# Fitting an antibody to a helix-turn-helix protein

The target is a helix-turn-helix domain protein from Phascolarctobacterium. The site consists mainly of two helices and the short loop joining them.

Target sequence: MQKYIGRQLKTARLNKKLTQEQIAEAVGLSAKHYGCIERGEVSTTVAVLTRLQQVLEFEVSIMIKK

Starting antibody Fv: VH: EVQLVQSGAEVKKPGSSVKVSCKASGGSFRSHMMSWVRQAPGQGLEWMGVIVPPLDIANYAQKFQGRVTITADESTSTAYMELSSLRSEDTAVYYCARRSDSVSSVVFSYWGQGTLVTVSS VL: NFMLTQPHSVSESPGKTVTISCTRSSGSITSFDVQWYQQRPGSAPTTVIYEDNKRPSGVPDRFSGSIDSSSNSASLTISGLKTEDEADYYCQSFDNDAHSKVFGGGTKLTVL

Nothing here is measured: the structures are predictions, and each outcome comes from comparing computed interfaces.

Binder residues carry HC for the heavy chain or LC for the light chain, numbered sequentially along each, and residues without a prefix are the target's. One target helix presents E21, Q22, E25, A26 and V27, the loop runs through G28, L29 and S30, and the next helix offers A31, K32 and H33. L18 and V55 add hydrophobic surface. Each variant is made from the incumbent, the best design so far, and compared with it.

## CDR-H2 and the target's loop

Could HC N59->F weaken the interaction with the target? Yes, it is predicted to weaken it greatly. In CDR-H2, HC N59 lightly brushes the target from E25 to G28, while the phenylalanine variant cannot be placed with confidence. A bulky ring probably fits poorly where a small amide lies so close to the end of a helix. The starting design remains the incumbent.

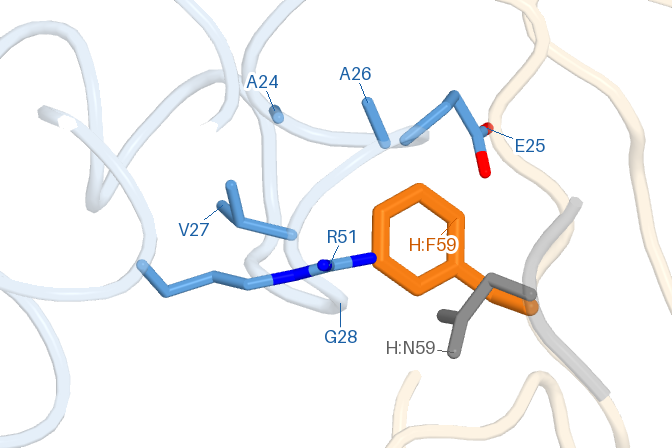
HC N59->F is laid onto the earlier pose, with the old side chain gray, the new one orange, and target residues including E25 to G28 blue. Here and below, any dashes link polar atoms that lie close in one sampled model; a bond that most other predictions lack is treated as absent in the text.

Is the variant with HC L55->N and LC F94->V better, worse or the same for binding? Worse, by prediction, so neither swap is kept. HC L55 in CDR-H2 rests against L18 and V55, and LC F94 in CDR-L3 covers L29 and S30. No reliable pose emerges after the swaps. Making the leucine polar or shrinking the ring could each cost hydrophobic contact, but their effects cannot be separated.

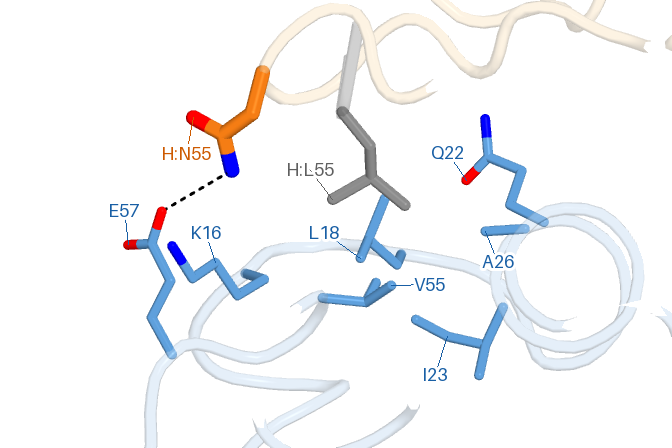
HC L55->N is shown with target L18, Q22, A26 and V55.

Is LC F32->Y a good idea or a bad one? Neither, really: modelled binding holds steady. This CDR-L1 ring lies against S30 with or without the hydroxyl, which seems to add nothing useful. The incumbent keeps its phenylalanine.

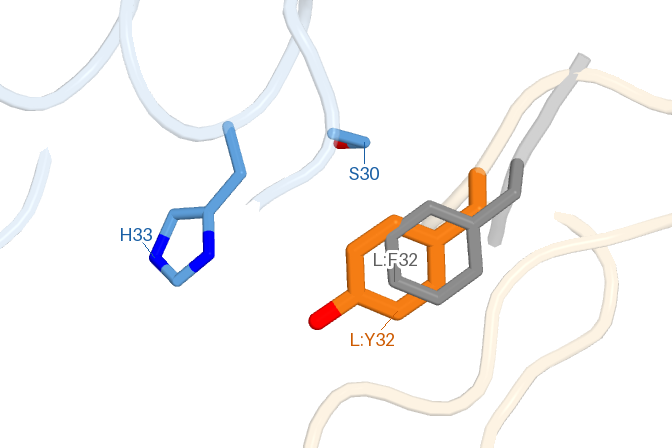
LC F32->Y is shown beside target S30 and H33.

## Around the acidic helix

Which way does HC S31->Y move binding? In neither direction, as computed, and the swap is left behind. Neither serine nor tyrosine makes a lasting target contact from this CDR-H1 position. A salt bridge appears elsewhere, between HC R99 and E25, without a clear overall gain.

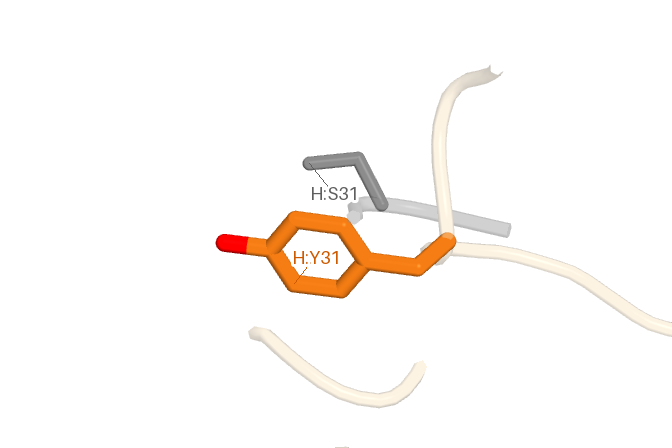
HC S31->Y is shown with the old binder laid onto the new pose and no target residue near enough to draw.

Could HC M33->K with HC I57->H weaken the interaction? Yes, the predicted loss is large, and both are dropped. HC M33 in CDR-H1 lies along E21, Q22 and E25, while HC I57 in CDR-H2 meets A26 and V55. The variant has no dependable pose. Both swaps put polar groups where hydrophobic side chains pack, so either might be responsible.

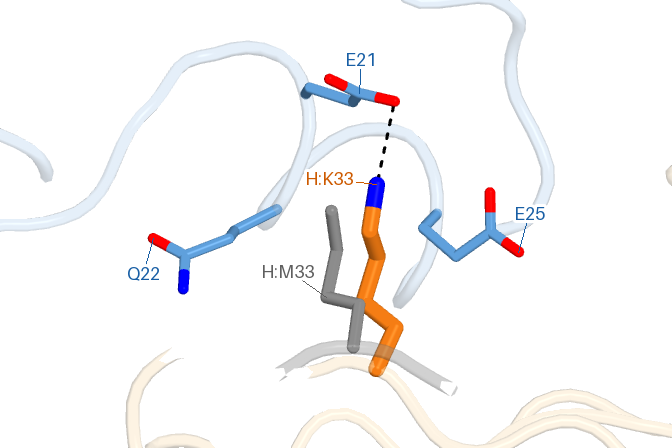
HC M33->K is shown with target E21, Q22 and E25.

Is HC M33->R alone better, worse or the same as the incumbent? Far worse in the prediction, so methionine stays. A positive charge looks like a natural partner for E21 and E25, yet methionine's fit against them and Q22 gives way to an uncertain placement. Perhaps there is too little room for a long, charged side chain, however acidic its neighbours.

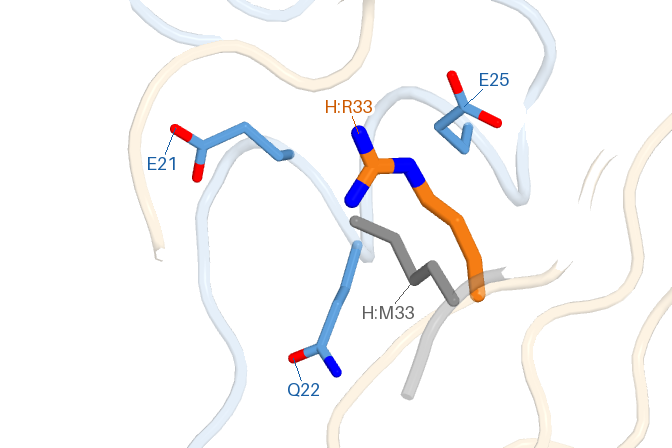
HC M33->R is shown beside target E21, Q22 and E25.

What about HC V52->L, good idea or bad? Bad: expected binding drops sharply, and the incumbent stands. HC V52 in CDR-H2 sits against Q22, E25 and A26, and the leucine variant finds no convincing pose. Both residues are hydrophobic, which suggests that length and branching matter against this face of the helix.

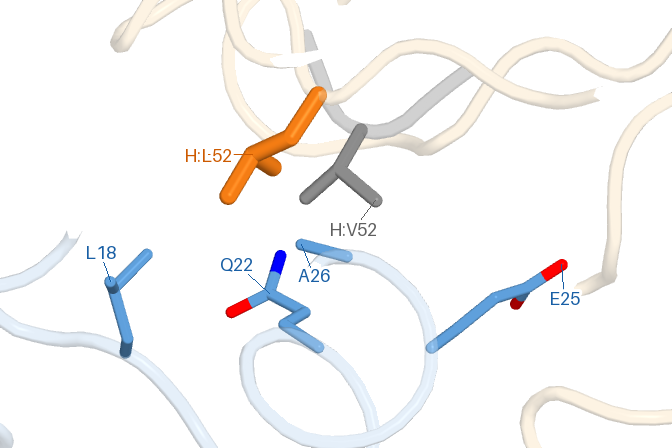
HC V52->L is shown with target L18, Q22, E25 and A26.

## The third CDRs and their neighbours

In which direction does LC F94->W take binding? Downward, by prediction, so phenylalanine stays. Its ring fits against L29 and S30, whereas the tryptophan variant's position is unresolved. The larger ring may be awkward against the loop. Valine also appears in a losing variant, though with a second swap that clouds the comparison.

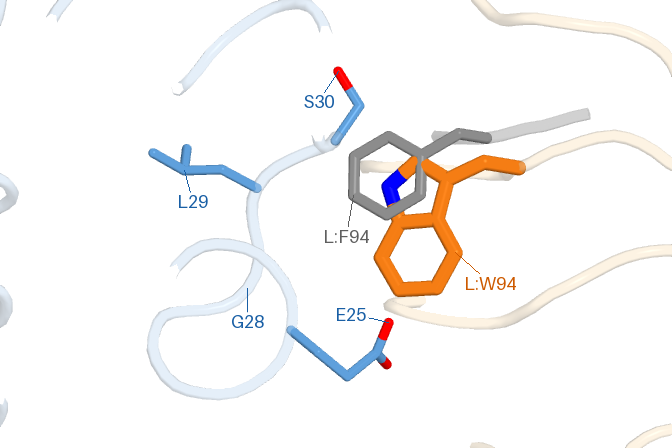
LC F94->W is shown with target E25, G28, L29 and S30.

Could HC V52->S with HC S100->Y weaken binding? Yes, severely in the model, and neither is carried forward. HC V52 packs against Q22, E25 and A26, while HC S100 in CDR-H3 only grazes E21. The new contacts cannot be read reliably. Serine may give up valine's close hydrophobic fit, or tyrosine may crowd the helix, or both.

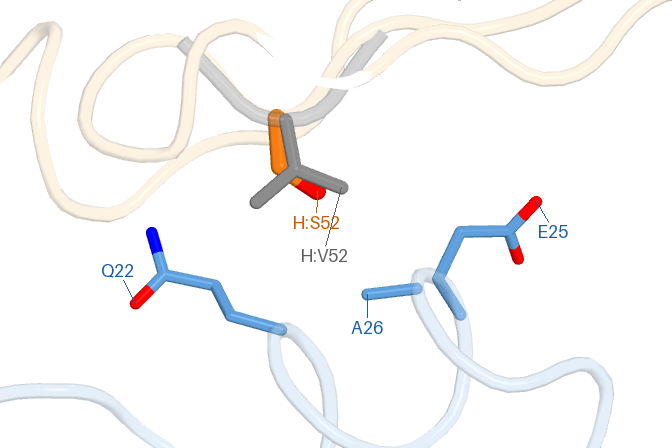
HC V52->S is shown beside target Q22, E25 and A26.

Is HC V106->D better, worse or the same for binding? Better, as predicted by the modelling, and it becomes the incumbent. Valine at this CDR-H3 position has no consistent target contact. Aspartate meets S30 and hydrogen bonds to the backbone of A31, and HC N59 gains a hydrogen bond to the backbone of E25. A carboxylate suits the exposed backbone NH groups at the start of a helix, which plausibly outweighs the like charge of nearby E25.

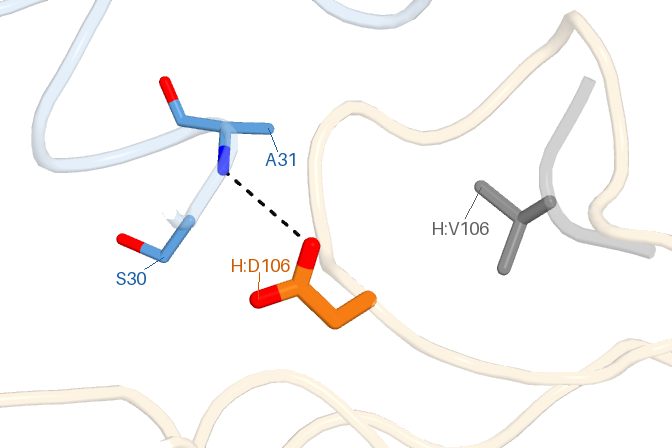
HC V106->D is shown with target S30 and A31, the old binder laid onto the new pose.

Is pairing HC N59->F with LC N96->S a good idea or a bad one? A bad one: computed binding falls steeply, and the pair is discarded. In the incumbent, HC N59 hydrogen bonds to the backbone of E25 and A26, and LC N96 in CDR-L3 to H33. The variant cannot be positioned reliably. Phenylalanine cannot replace the amide's bonds and already fares badly alone, so it may suffice to explain the loss. The serine's effect is unknown.

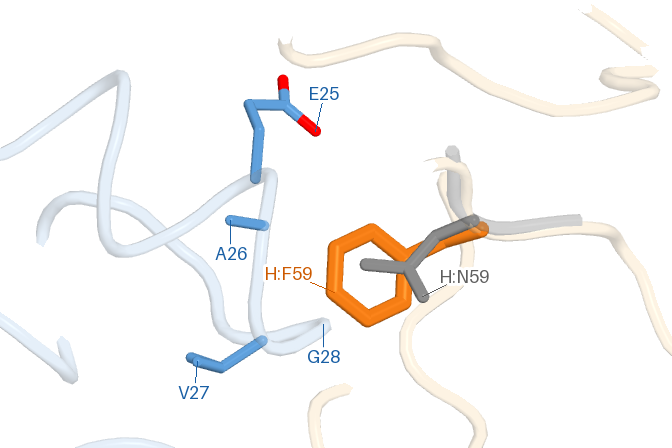
HC N59->F is laid onto the earlier pose beside target E25, A26, V27 and G28.

## The first CDRs and CDR-H2

Which way does LC T30->G shift binding? No shift is predicted, and the incumbent is unchanged. The CDR-L1 threonine only skims K32, and glycine makes no regular contact, so this light touch appears dispensable.

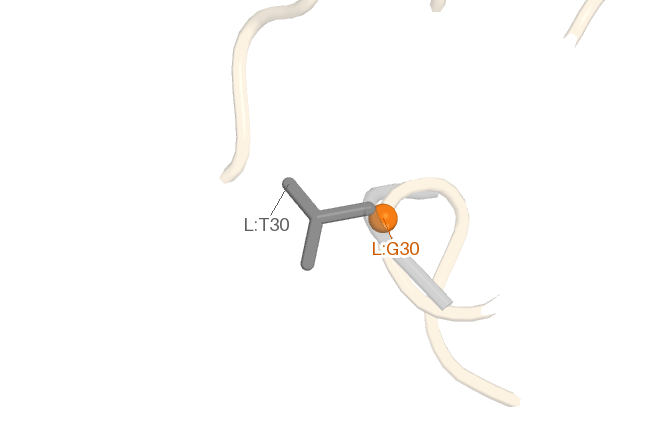
LC T30->G is shown with no target residue close enough to draw.

Could HC I57->T weaken the interaction? Unlikely; it is expected to stay similar. Both side chains branch at the beta carbon and rest on A26, so threonine seems an adequate stand-in. HC N59 loses its bond to the backbone of E25 at no clear cost. Isoleucine is retained.

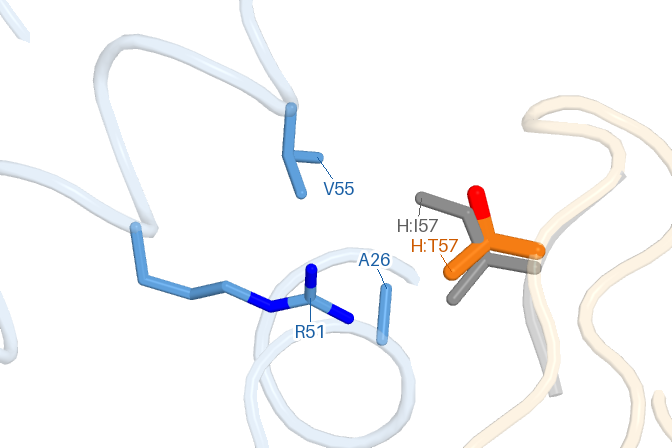
HC I57->T is shown with target A26, R51 and V55.

Is HC M33->A with HC P54->I better, worse or the same? Better in predicted binding, and both swaps enter the incumbent. Alanine keeps contact with E25 but gives up E21 and Q22. In CDR-H2, isoleucine packs against L18 and Q22, which proline scarcely reaches. The backbone of HC S31 gains a hydrogen bond to Q22, while HC V50 loses its packing against E25 and HC D106 its packing against S30. Alanine may let the helix settle differently while isoleucine covers more surface, but neither can be credited alone.

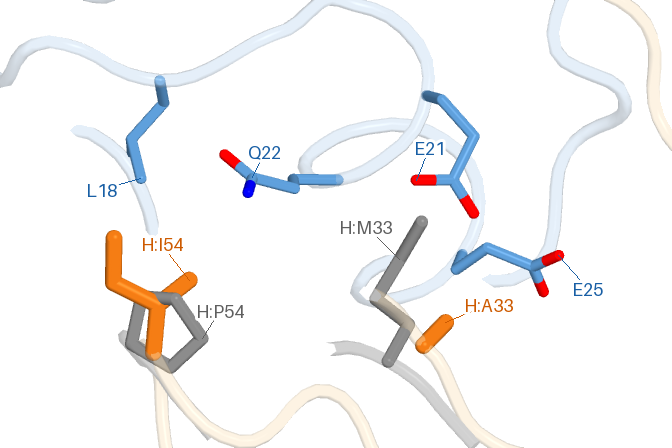
HC M33->A and HC P54->I are shown with target L18, E21, Q22 and E25.

## Where the loop meets the next helix

How about LC D33->W, good idea or bad? Neither: modelled binding is about level, and aspartate stays. This CDR-L1 position trades a salt bridge with K32 for packing against the same lysine. Lysine offers both a charged tip and a hydrocarbon stem, so one kind of contact may compensate for the other.

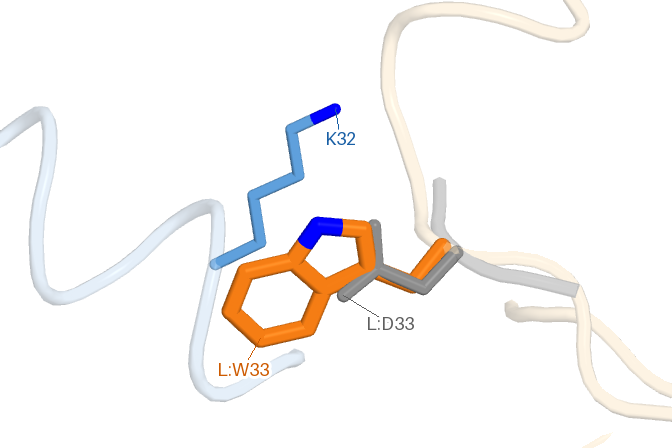
LC D33->W is shown beside target K32.

In which direction do HC D106->F and LC T30->S move binding? Downward in the prediction, so both are set aside. HC D106 now touches S30 and A31 only lightly, whereas phenylalanine lies against E25, L29 and S30. Serine loses threonine's faint contact with K32. The added packing does not explain the decline. Since glycine is tolerated at LC position 30, replacing the aspartate is the likelier cause, though this variant does not isolate it.

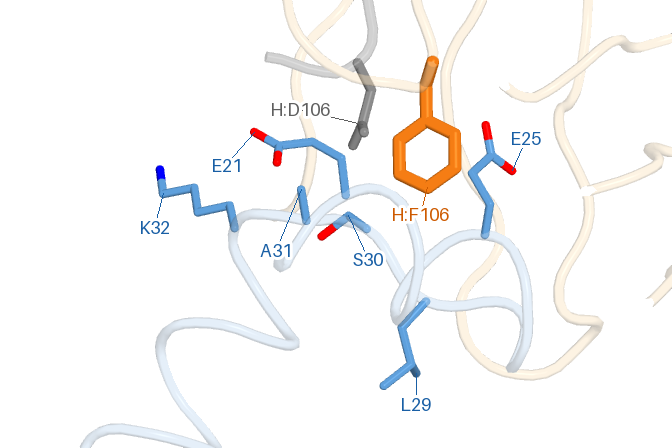
HC D106->F is shown with target E25, L29, S30 and A31.

Could LC F32->D weaken the interaction? Unlikely; it is predicted to strengthen it, and the variant becomes the incumbent. Where the ring leans on S30, aspartate forms a hydrogen bond to it. HC D106 regains its packing against S30, LC F94 reaches G28, and LC N96 meets L29 while losing its hydrogen bond to H33. A short polar partner seems to suit this serine better than either phenylalanine or tyrosine, and may let neighbouring residues settle closer.

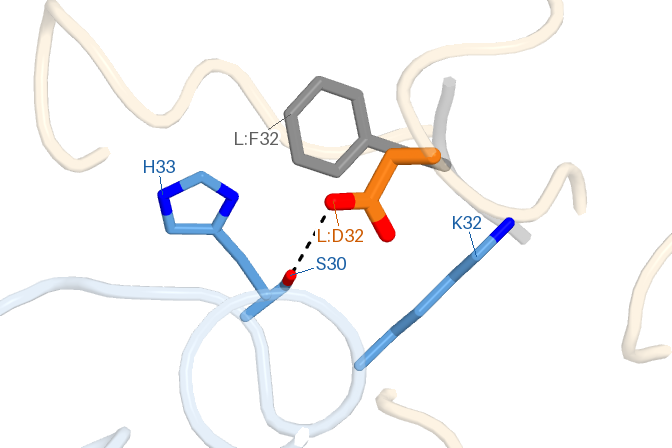
LC F32->D is shown with target S30, K32 and H33.

## The whole interface

The best design overall carries HC M33->A, HC P54->I, HC V106->D and LC F32->D. Its predicted binding is far better than that of the start, and its interface is modelled with confidence.

Final sequence: VH: EVQLVQSGAEVKKPGSSVKVSCKASGGSFRSHAMSWVRQAPGQGLEWMGVIVPILDIANYAQKFQGRVTITADESTSTAYMELSSLRSEDTAVYYCARRSDSVSSDVFSYWGQGTLVTVSS VL: NFMLTQPHSVSESPGKTVTISCTRSSGSITSDDVQWYQQRPGSAPTTVIYEDNKRPSGVPDRFSGSIDSSSNSASLTISGLKTEDEADYYCQSFDNDAHSKVFGGGTKLTVL

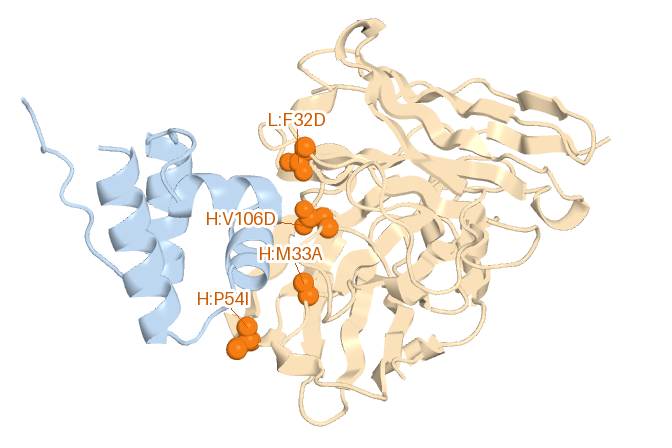
The final complex shows the target in pale blue and the binder in pale orange, with side chains that differ from the start as orange spheres.

So what does this target want from a binder? Along the acidic helix, the predictions favor closely fitted hydrophobic side chains: valine at HC 52, and alanine at HC 33 together with isoleucine at HC 54. HC L55 covers L18 and V55, and the small amide of HC N59 bonds to the target's backbone. The salt bridges here come from HC R99 to E21 and from LC K101 to E25.

Around the loop and the next helix, they favor short hydrogen bond acceptors, with HC D106 at the backbone of A31 and LC D32 at S30. LC F94 supplies a ring across G28, L29 and S30, while LC H99 and LC N96 bond to the loop's backbone. K32 accepts either aspartate or tryptophan at LC 33, and HC 31, HC 57 and LC 30 tolerate the single swaps tried.

The predictions argue against arginine at HC 33, leucine at HC 52, phenylalanine at HC 59 and tryptophan at LC 94, and less certainly against phenylalanine at HC 106. On this surface, extra bulk or an opposite charge appears to be no substitute for a side chain that fits.